# Reading the Interface of a Binder for Mut7-C RNAse Domain-Containing Protein

The target is Mut7-C RNAse domain-containing protein from Desulfosarcina.

Target sequence: MRFAVDASLGKLGRLLRSAGFDTLCQHECRQGRFWDRIEPERVILTRTQAIQRRFSGRSLVFIKNNDPLRQLQQVVTEQGILKEDIHPFSRCIVCNAAIVKVDKRSVWGRVPAYVWHHYPAFNECRCCHRIFWAGSHHDRVCRKFETIFQNEERQSHA

Starting binder sequence: MTREERLRRQMEEINERFYEKYGEPPDFESAYQEDPDTWVVEFYGFDDDDDFFYEEHELRASER

This is the structural model for those sequences.
């Protein structure tokens, strides 16, 4: 599933990328023609009524809450996203390209040496060649994503 | 001071300030080399208020 977010939803856009979703972000578009070329299958996320009206016949979520985690909860619920669809650490939050696991030996000289020595595994963005590694608290992000599904279940029982 | 030692000290300072601000290390980190003497390190994750954050920090291997 792929998304496009309006300029007011930049944090949600980065959050969706961190969860592994291909997400186009309006705030990254320099030419101001962002919406003219959005593919039909891409889900539109907006807080702007003008955008909602323009795309009323499309897959669209009108985002209700200000909080990025609650915004993600709404998207997960309305789009029927499952826990297994979440792939943390699989997409570059900056350039929206896939990141892939790379051999640690190939990373030598591409990060500061002390980073190379302290971390066992690295990923690389295919587009911008950023090297990624999970901080010591990578599990916190995974737990946040897990709570989205737990909260959804509690709401279903209420 | 060596280039690596200069980078390490800068990273230690950034991590200390980050910990003072957020109380925890970042969840995800990335780096890229902007030029031979300049690294950009990026931190992202969630803070205590469940706000998603993104910060970038510049490290220099040599003096400007």
């Amino acid at each position: 599933m792929r998304f496009a977010v309006d300029a007011s939803l930049g944090k949600l856009g980065r959050l969706l990328r961190s969860a592994g979703f291909d997400t186009l972000c309006q705030h990254e578009c320099r030419q101001g023609r962002f919406w003219d070329r959005i593919e039909p299958e891409r889900v539109i996320l907006t807080r702007t009524q003008a955008i909602q009206r323009r795309f009323s016949g499309r897959s669209l979520v009108f985002i209700k809450n200000n909080d990025p985690l609650r915004q993600l909860q709404q998207v997960v619920t309305e789009q029927g996203i499952l826990k297994e669809d979440i792939h943390p650490f699989s997409r570059c939050i900056v350039c929206n390209a896939a990141i892939v696991k790379v051999d640690k030996r190939s990373v030598w000289g591409r990060v500061p040496a002390y980073v190379w020595h302290h971390y066992p595994a690295f990923n690389e963005c295919r587009c911008c060649h950023r090297i990624f590694w999970a901080g010591s608290h990578h599990d916190r992000v995974c737990r946040k994503f897990e709570t989205i599904f737990q909260n959804e279940e509690r709401q279903s029982h209420a | 001071m060596t280039r690596e030692e200069r980078l390490r000290r800068q990273m230690e300072e950034i991590n200390e300030r980050f910990y003072e601000k957020y109380g925890e290390p970042p969840d995800f980190e990335s780096a890229y080399q902007e030029d031979p003497d300049t690294w950009v390190v990026e931190f992202y994750g969630f803070d205590d208020d469940d706000d998603f954050f993104y910060e970038e920090h510049e490290l220099r291997a040599s003096e400007r």

Every effect on binding described here comes from a computed interface score, and the structures are modelled too; nothing was measured in an experiment.

## Strands 1 and 3, facing W133 and R14

What happens when the binder takes A31->Y + F52->E, one swap in strand 1 and one in strand 3?

Computed binding goes down, and the parent sequence stays as it was. In the parent, A31 pairs backbone to backbone with the target's I131 and rests against W133, while F52 lies against the target's R14. The model gives no dependable placement for the new side chains, so the contacts cannot explain the drop, nor can either swap be blamed alone.

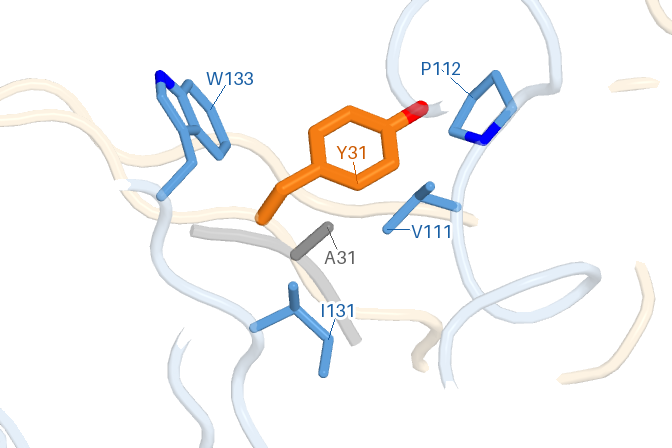
Close-up of A31->Y, with the old side chain gray, the new one orange and the target's V111, P112, I131 and W133 blue. These views use one predicted model apiece and draw its polar contacts as dashes; the text follows the consensus of the predictions, so the two can differ.

What does Y54->W, in the binder's strand 3, do to the parent sequence?

Predicted binding is unchanged, and the parent is kept. Y54 touches the target's R14, I93 and V94; W54 keeps R14 but loses the other two. Both side chains are large and aromatic, which may be why the swap costs so little overall.

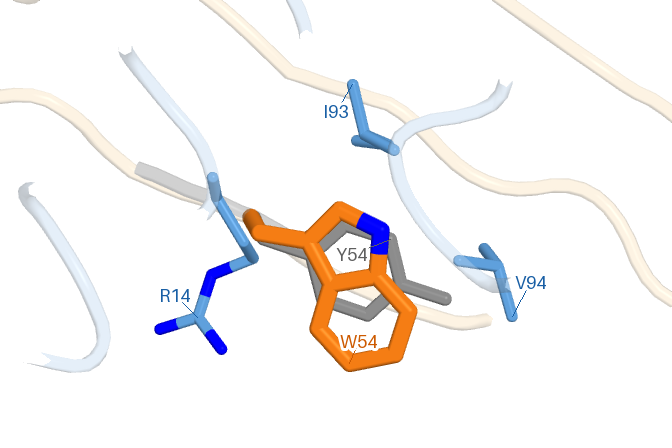
Close-up of Y54->W beside the target's R14, I93 and V94.

How does the binder respond to A31->I in strand 1?

It is expected to be a stronger binder, and I31 joins the parent sequence. The backbone pairing with the target's I131 survives, as does the contact with W133. I31 also reaches V111 and P112, which A31 did not. A larger greasy side chain probably suits this largely nonpolar patch.

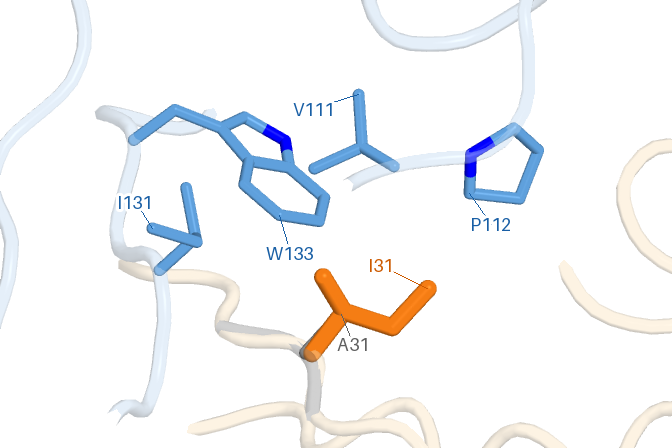
Close-up of A31->I beside the target's V111, P112, I131 and W133.

## Strand 1, facing R130 and F132

One residue before I31 sits S30. What does S30->L do?

The binder is far less likely to bind, by the model, so S30 stays. Both S30 and L30 rest against the target's F132. Around them, the binder's E4 gains P112 and Y54 gains I93, but Y44 loses F132. The bulkier leucine may be crowding its neighbors, though the contacts alone do not account for so large a fall.

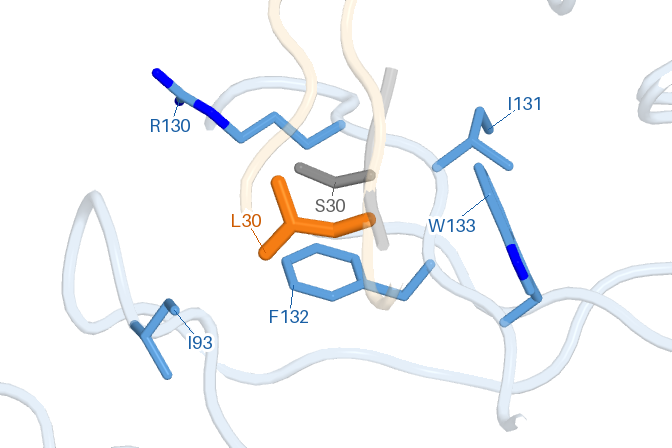
Close-up of S30->L beside the target's I93, R130, I131, F132 and W133.

What if the same position changes along with helix 1, as E4->V + S30->K?

Computed binding goes down sharply, and the parent sequence stands. E4's side chain had hydrogen-bonded to the backbone of the target's A113, and valine cannot make such a bond. K30 would bring a positive charge near R130, which is also positive. Either could matter, but the modelled pose is too uncertain to show what replaces the old contacts, and the two effects cannot be separated.

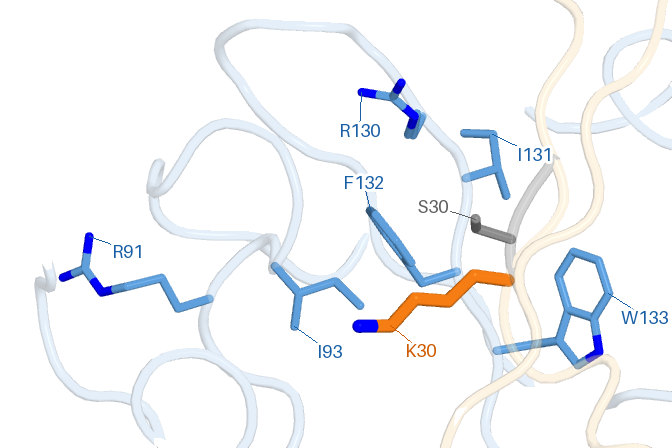
Close-up of S30->K beside the target's R91, I93, R130, I131, F132 and W133.

## Strand 2 and helix 1

F46 lies in the binder's strand 2. What does F46->H do there?

Predicted binding is reduced, and F46 is retained. The phenylalanine rests against the target's L15, V141 and K144. H46 holds on to K144 and adds a hydrogen bond to it, but gives up L15 and V141. Elsewhere, the binder's F28 picks up S18. Histidine is more polar than phenylalanine, so it is probably a poorer partner for the leucine and valine.

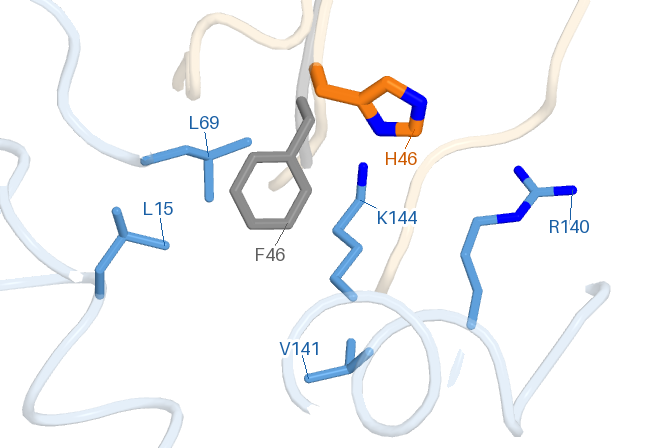
Close-up of F46->H beside the target's L15, L69, R140, V141 and K144.

And in helix 1, what does L7->M do?

It is expected to be a weaker binder, so the parent sequence keeps L7. The leucine sits against the target's P112, and M7 makes only marginal contact with it. Nearby, E4 loses its hydrogen bond to the backbone of A113, and W39 loses P112. Methionine is also nonpolar but more flexible, which may make it a less firm partner here.

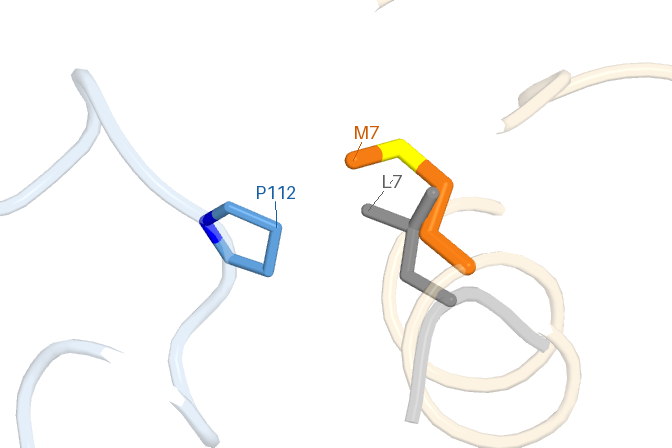
Close-up of L7->M beside the target's P112.

## The loop before strand 1, and strand 1 itself

What follows from E24->R + I31->R, the first in the loop and the second in strand 1?

By the model, this binder is much less likely to bind, and neither swap is carried forward. E24 forms a salt bridge with the target's R140, whereas R24 would set two positive charges against each other. I31 touches V111, P112 and W133, a setting that probably suits a charged side chain poorly. With no reliable new pose, the shares of the two swaps remain unknown.

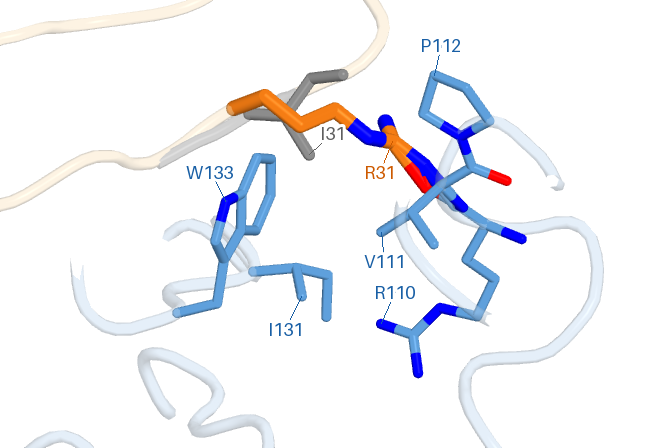
Close-up of I31->R beside the target's R110, V111, P112, I131 and W133.

What does E29->A, at the start of strand 1, do?

Computed binding goes up by a large margin, and A29 enters the parent sequence. E29's side chain had hydrogen-bonded to the target's Y119 and W133. A29 gives up those bonds yet keeps the backbone pairing with W133 and the packing against it. M11 now reaches V115, N15 hydrogen-bonds to Y114 and S30 touches R130, while P25 loses H137. One plausible reason is that a charged side chain was costly to hold against tryptophan.

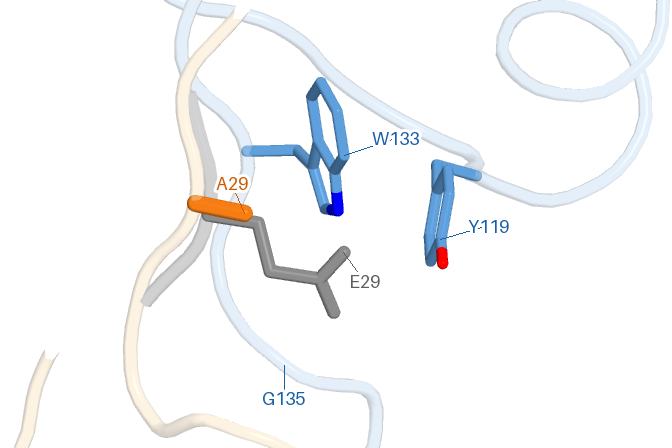
Close-up of E29->A beside the target's Y119, W133 and G135.

Position 31 now changes by itself: what does I31->K do?

Predicted binding is greatly reduced, and I31 remains. The isoleucine's neighbors on the target are V111, P112 and W133, alongside the backbone pairing with I131. No trustworthy position emerges for K31. Since this swap stands alone, the loss belongs to it, and a positive charge facing mostly nonpolar residues is the likely cause.

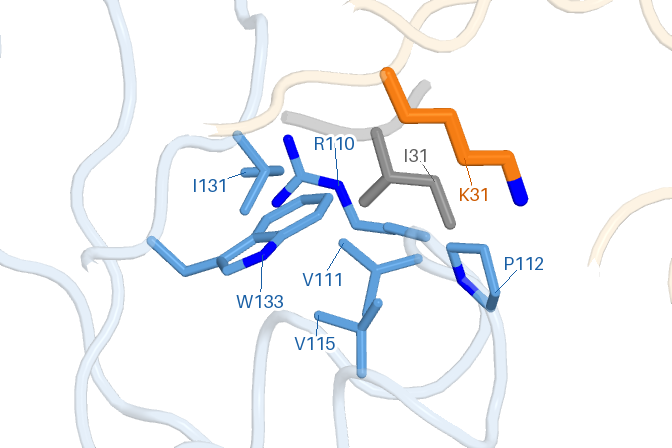
Close-up of I31->K beside the target's R110, V111, P112, V115, I131 and W133.

## Helix 1, the loops and strand 1 together

How does the parent sequence take R8->Y + A29->L, in helix 1 and strand 1?

It is expected to be a far weaker binder, and both swaps are dropped. Y8 still rests against the target's Y114, and L29 keeps both the backbone pairing and the packing with W133. The losses lie in helix 1, where M11 lets go of V115 and both E12 and N15 let go of Y114; E4 gains packing on A113. The added bulk may shift the helix, but the contacts do not say which swap is responsible.

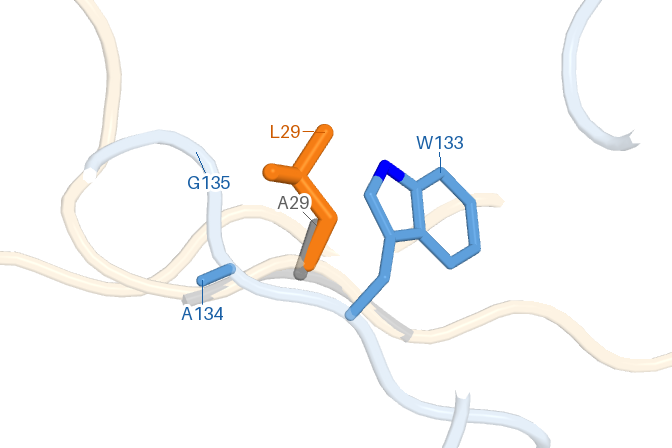
Close-up of A29->L beside the target's W133, A134 and G135.

What does E24->W + D51->Q do, with one swap in a loop and the other in strand 3?

Predicted binding is unchanged, so the parent sequence carries on as before. W24 trades E24's salt bridge with the target's R140 for packing against it. Q51 hydrogen-bonds to D67, where D51 had set two negative charges near each other. P25 gains H137, but D48 loses its salt bridge with R140. These gains and losses may simply balance.

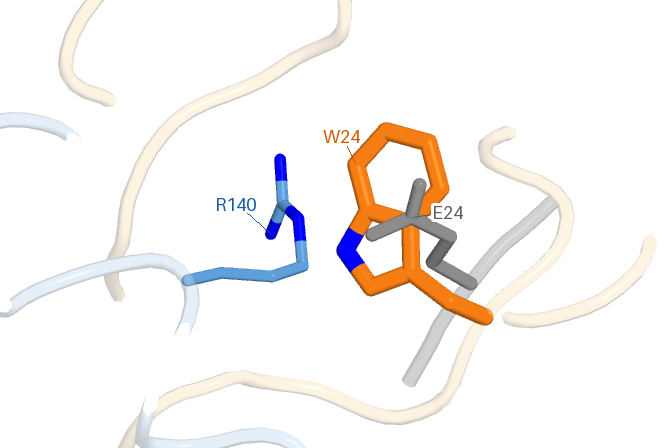
Close-up of E24->W beside the target's R140.

What about I31->L + D48->E, in strand 1 and a loop?

Computed binding goes down, and the parent sequence is kept. The whole binder settles into a different pose. L31 touches the target's R110 instead of V111, P112 and W133, and the backbone pairing with I131 is gone. E48, although still negatively charged, does not hold D48's salt bridge with R140. Leucine is as greasy as isoleucine, so its branching might matter here, but the paired swap leaves that open.

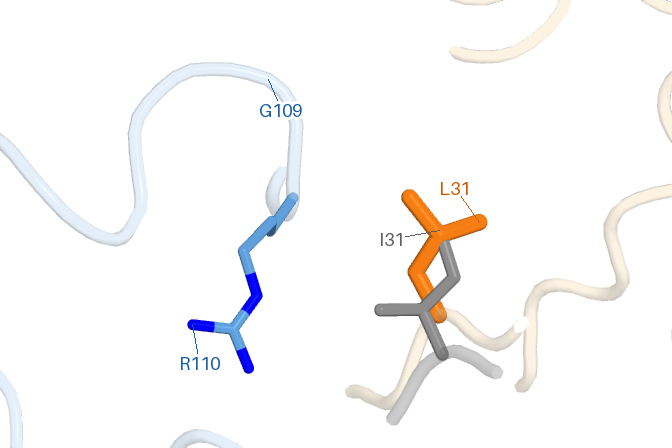
Close-up of I31->L beside the target's G109 and R110, with the old binder laid onto the new pose.

What do helix 1 and strand 1 do under E4->Y + S30->I?

The model makes this binder far less likely to bind, and the parent sequence holds. Y4 packs on the target's A113 and Y114 in place of E4's hydrogen bond to the A113 backbone. I30 keeps R130 and F132 and adds I93; F28 also gains I93, and I31 packs on I131. Against that, N15 loses Y114, E42 loses its salt bridge with R130 and Y44 loses F132. The extra bulk may disturb these neighbors, but the swaps are not separated.

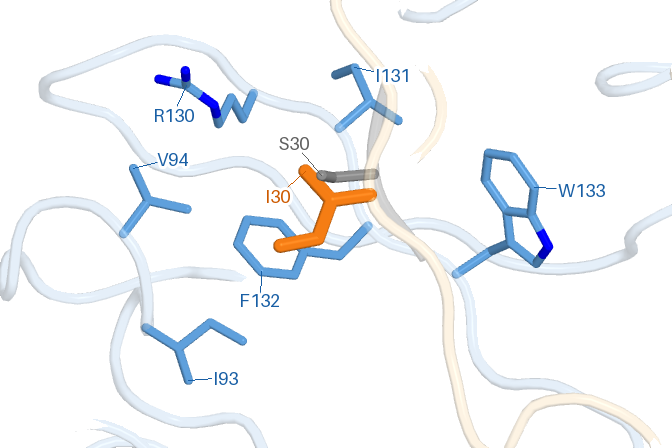
Close-up of S30->I beside the target's I93, V94, R130, I131, F132 and W133.

Now consider R8->H + Y54->F, in helix 1 and strand 3. What do they do?

Computed binding goes up, and both swaps join the parent sequence. H8 keeps R8's place against the target's Y114. Y54 had no steady contact in this parent, while F54 lies against R14, I93 and V94. F28 also gains H138. Phenylalanine lacks tyrosine's hydroxyl, so it may sit more easily beside isoleucine and valine, though the credit is shared between the swaps.

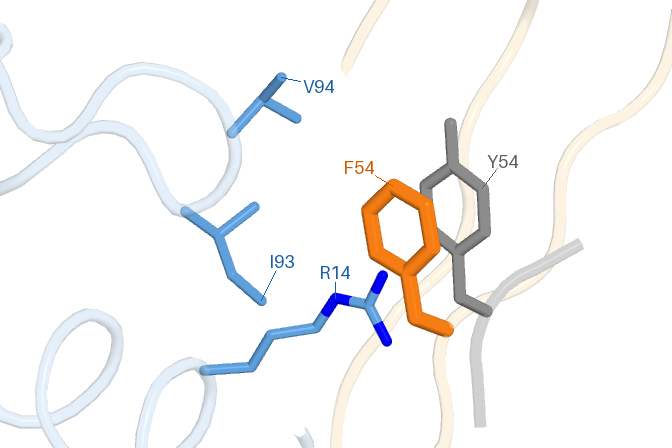
Close-up of Y54->F beside the target's R14, I93 and V94.

## Strand 1, beside R130

What does Y32->E do in strand 1?

Predicted binding is greatly reduced, and Y32 stays. The tyrosine rests against the target's R130. A negative charge might seem a natural match for arginine, yet E32 finds no lasting contact. N15 loses its bond to Y114, and F28 trades H138 and V141 for I93 and F132. Losing the large aromatic side chain probably costs more than the charge returns.

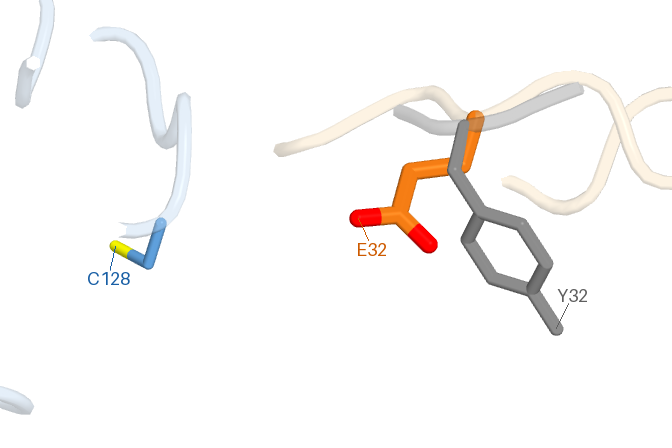
Close-up of Y32->E beside the target's C128, with the old binder laid onto the new pose.

And what does S30->V do, two residues earlier?

It is expected to be a weaker binder, so the parent sequence is unchanged. V30 touches the same target residues as S30, R130 and F132. The differences are nearby: N15 loses Y114, and F28 gives up A134 and H138 for S18 and I93, while I31 gains I131. Valine's greater bulk may be what unsettles them.

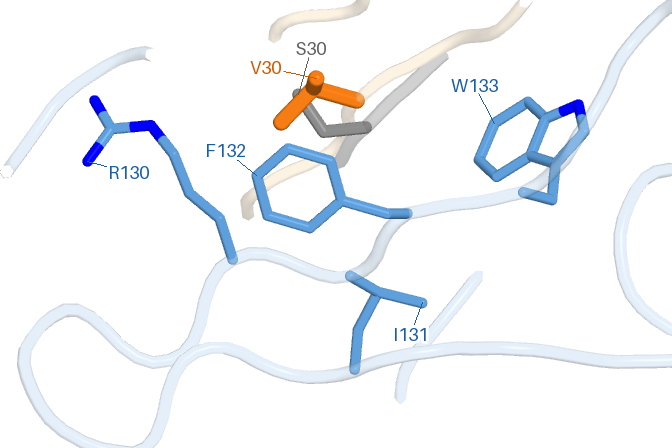
Close-up of S30->V beside the target's R130, I131, F132 and W133.

## The whole interface

The best design carries A31->I, E29->A and R8->H + Y54->F, and its predicted binding is far stronger than the starting binder's.

Final binder sequence: MTREERLHRQMEEINERFYEKYGEPPDFASIYQEDPDTWVVEFYGFDDDDDFFFEEHELRASER

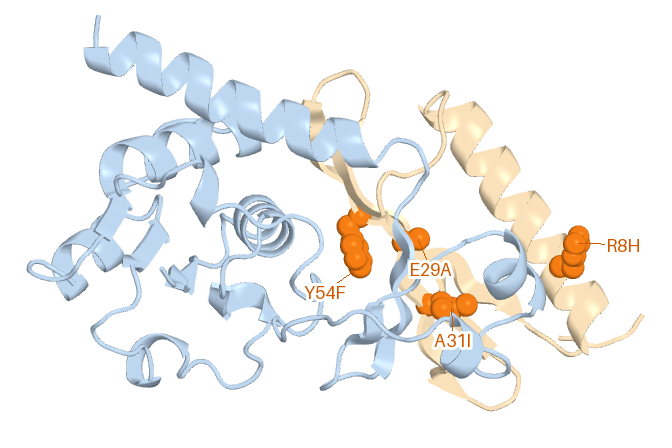
The whole final complex, with the target pale blue, the binder pale orange and the side chains that differ from the start shown as orange spheres.

## What this target wants from a binder

The predictions favor a strand 1 whose side chains are matched closely to their neighbors. Position 31 wants isoleucine against the target's V111, P112 and W133; lysine there is strongly disfavored, and arginine and leucine also fare worse, though only in pairs. Position 29 wants a small, uncharged side chain beside W133: alanine far outdoes glutamate, and leucine fails in company with another swap. Position 30 wants to stay small, since leucine and valine each lower computed binding alone, and lysine and isoleucine do so in pairs. Position 32 wants tyrosine rather than glutamate beside R130.

Around that strand, F46 suits the greasy patch at L15 and V141 better than histidine does, and L7 suits P112 better than methionine. Position 54 wants an aromatic side chain near R14, I93 and V94. Phenylalanine looks best, but it arrived with H8, so its own share is uncertain.

The target's R140 sits near the binder's acidic E24 and D27. Keeping negative charge there is reasonable, though tryptophan at 24 was tolerated in a pair. E4's bond to the A113 backbone also seems worth keeping, but it was only ever changed along with S30, so that advice is tentative. Above all, avoid positive charge at position 31 and added bulk at position 30, even when the direct contacts look intact.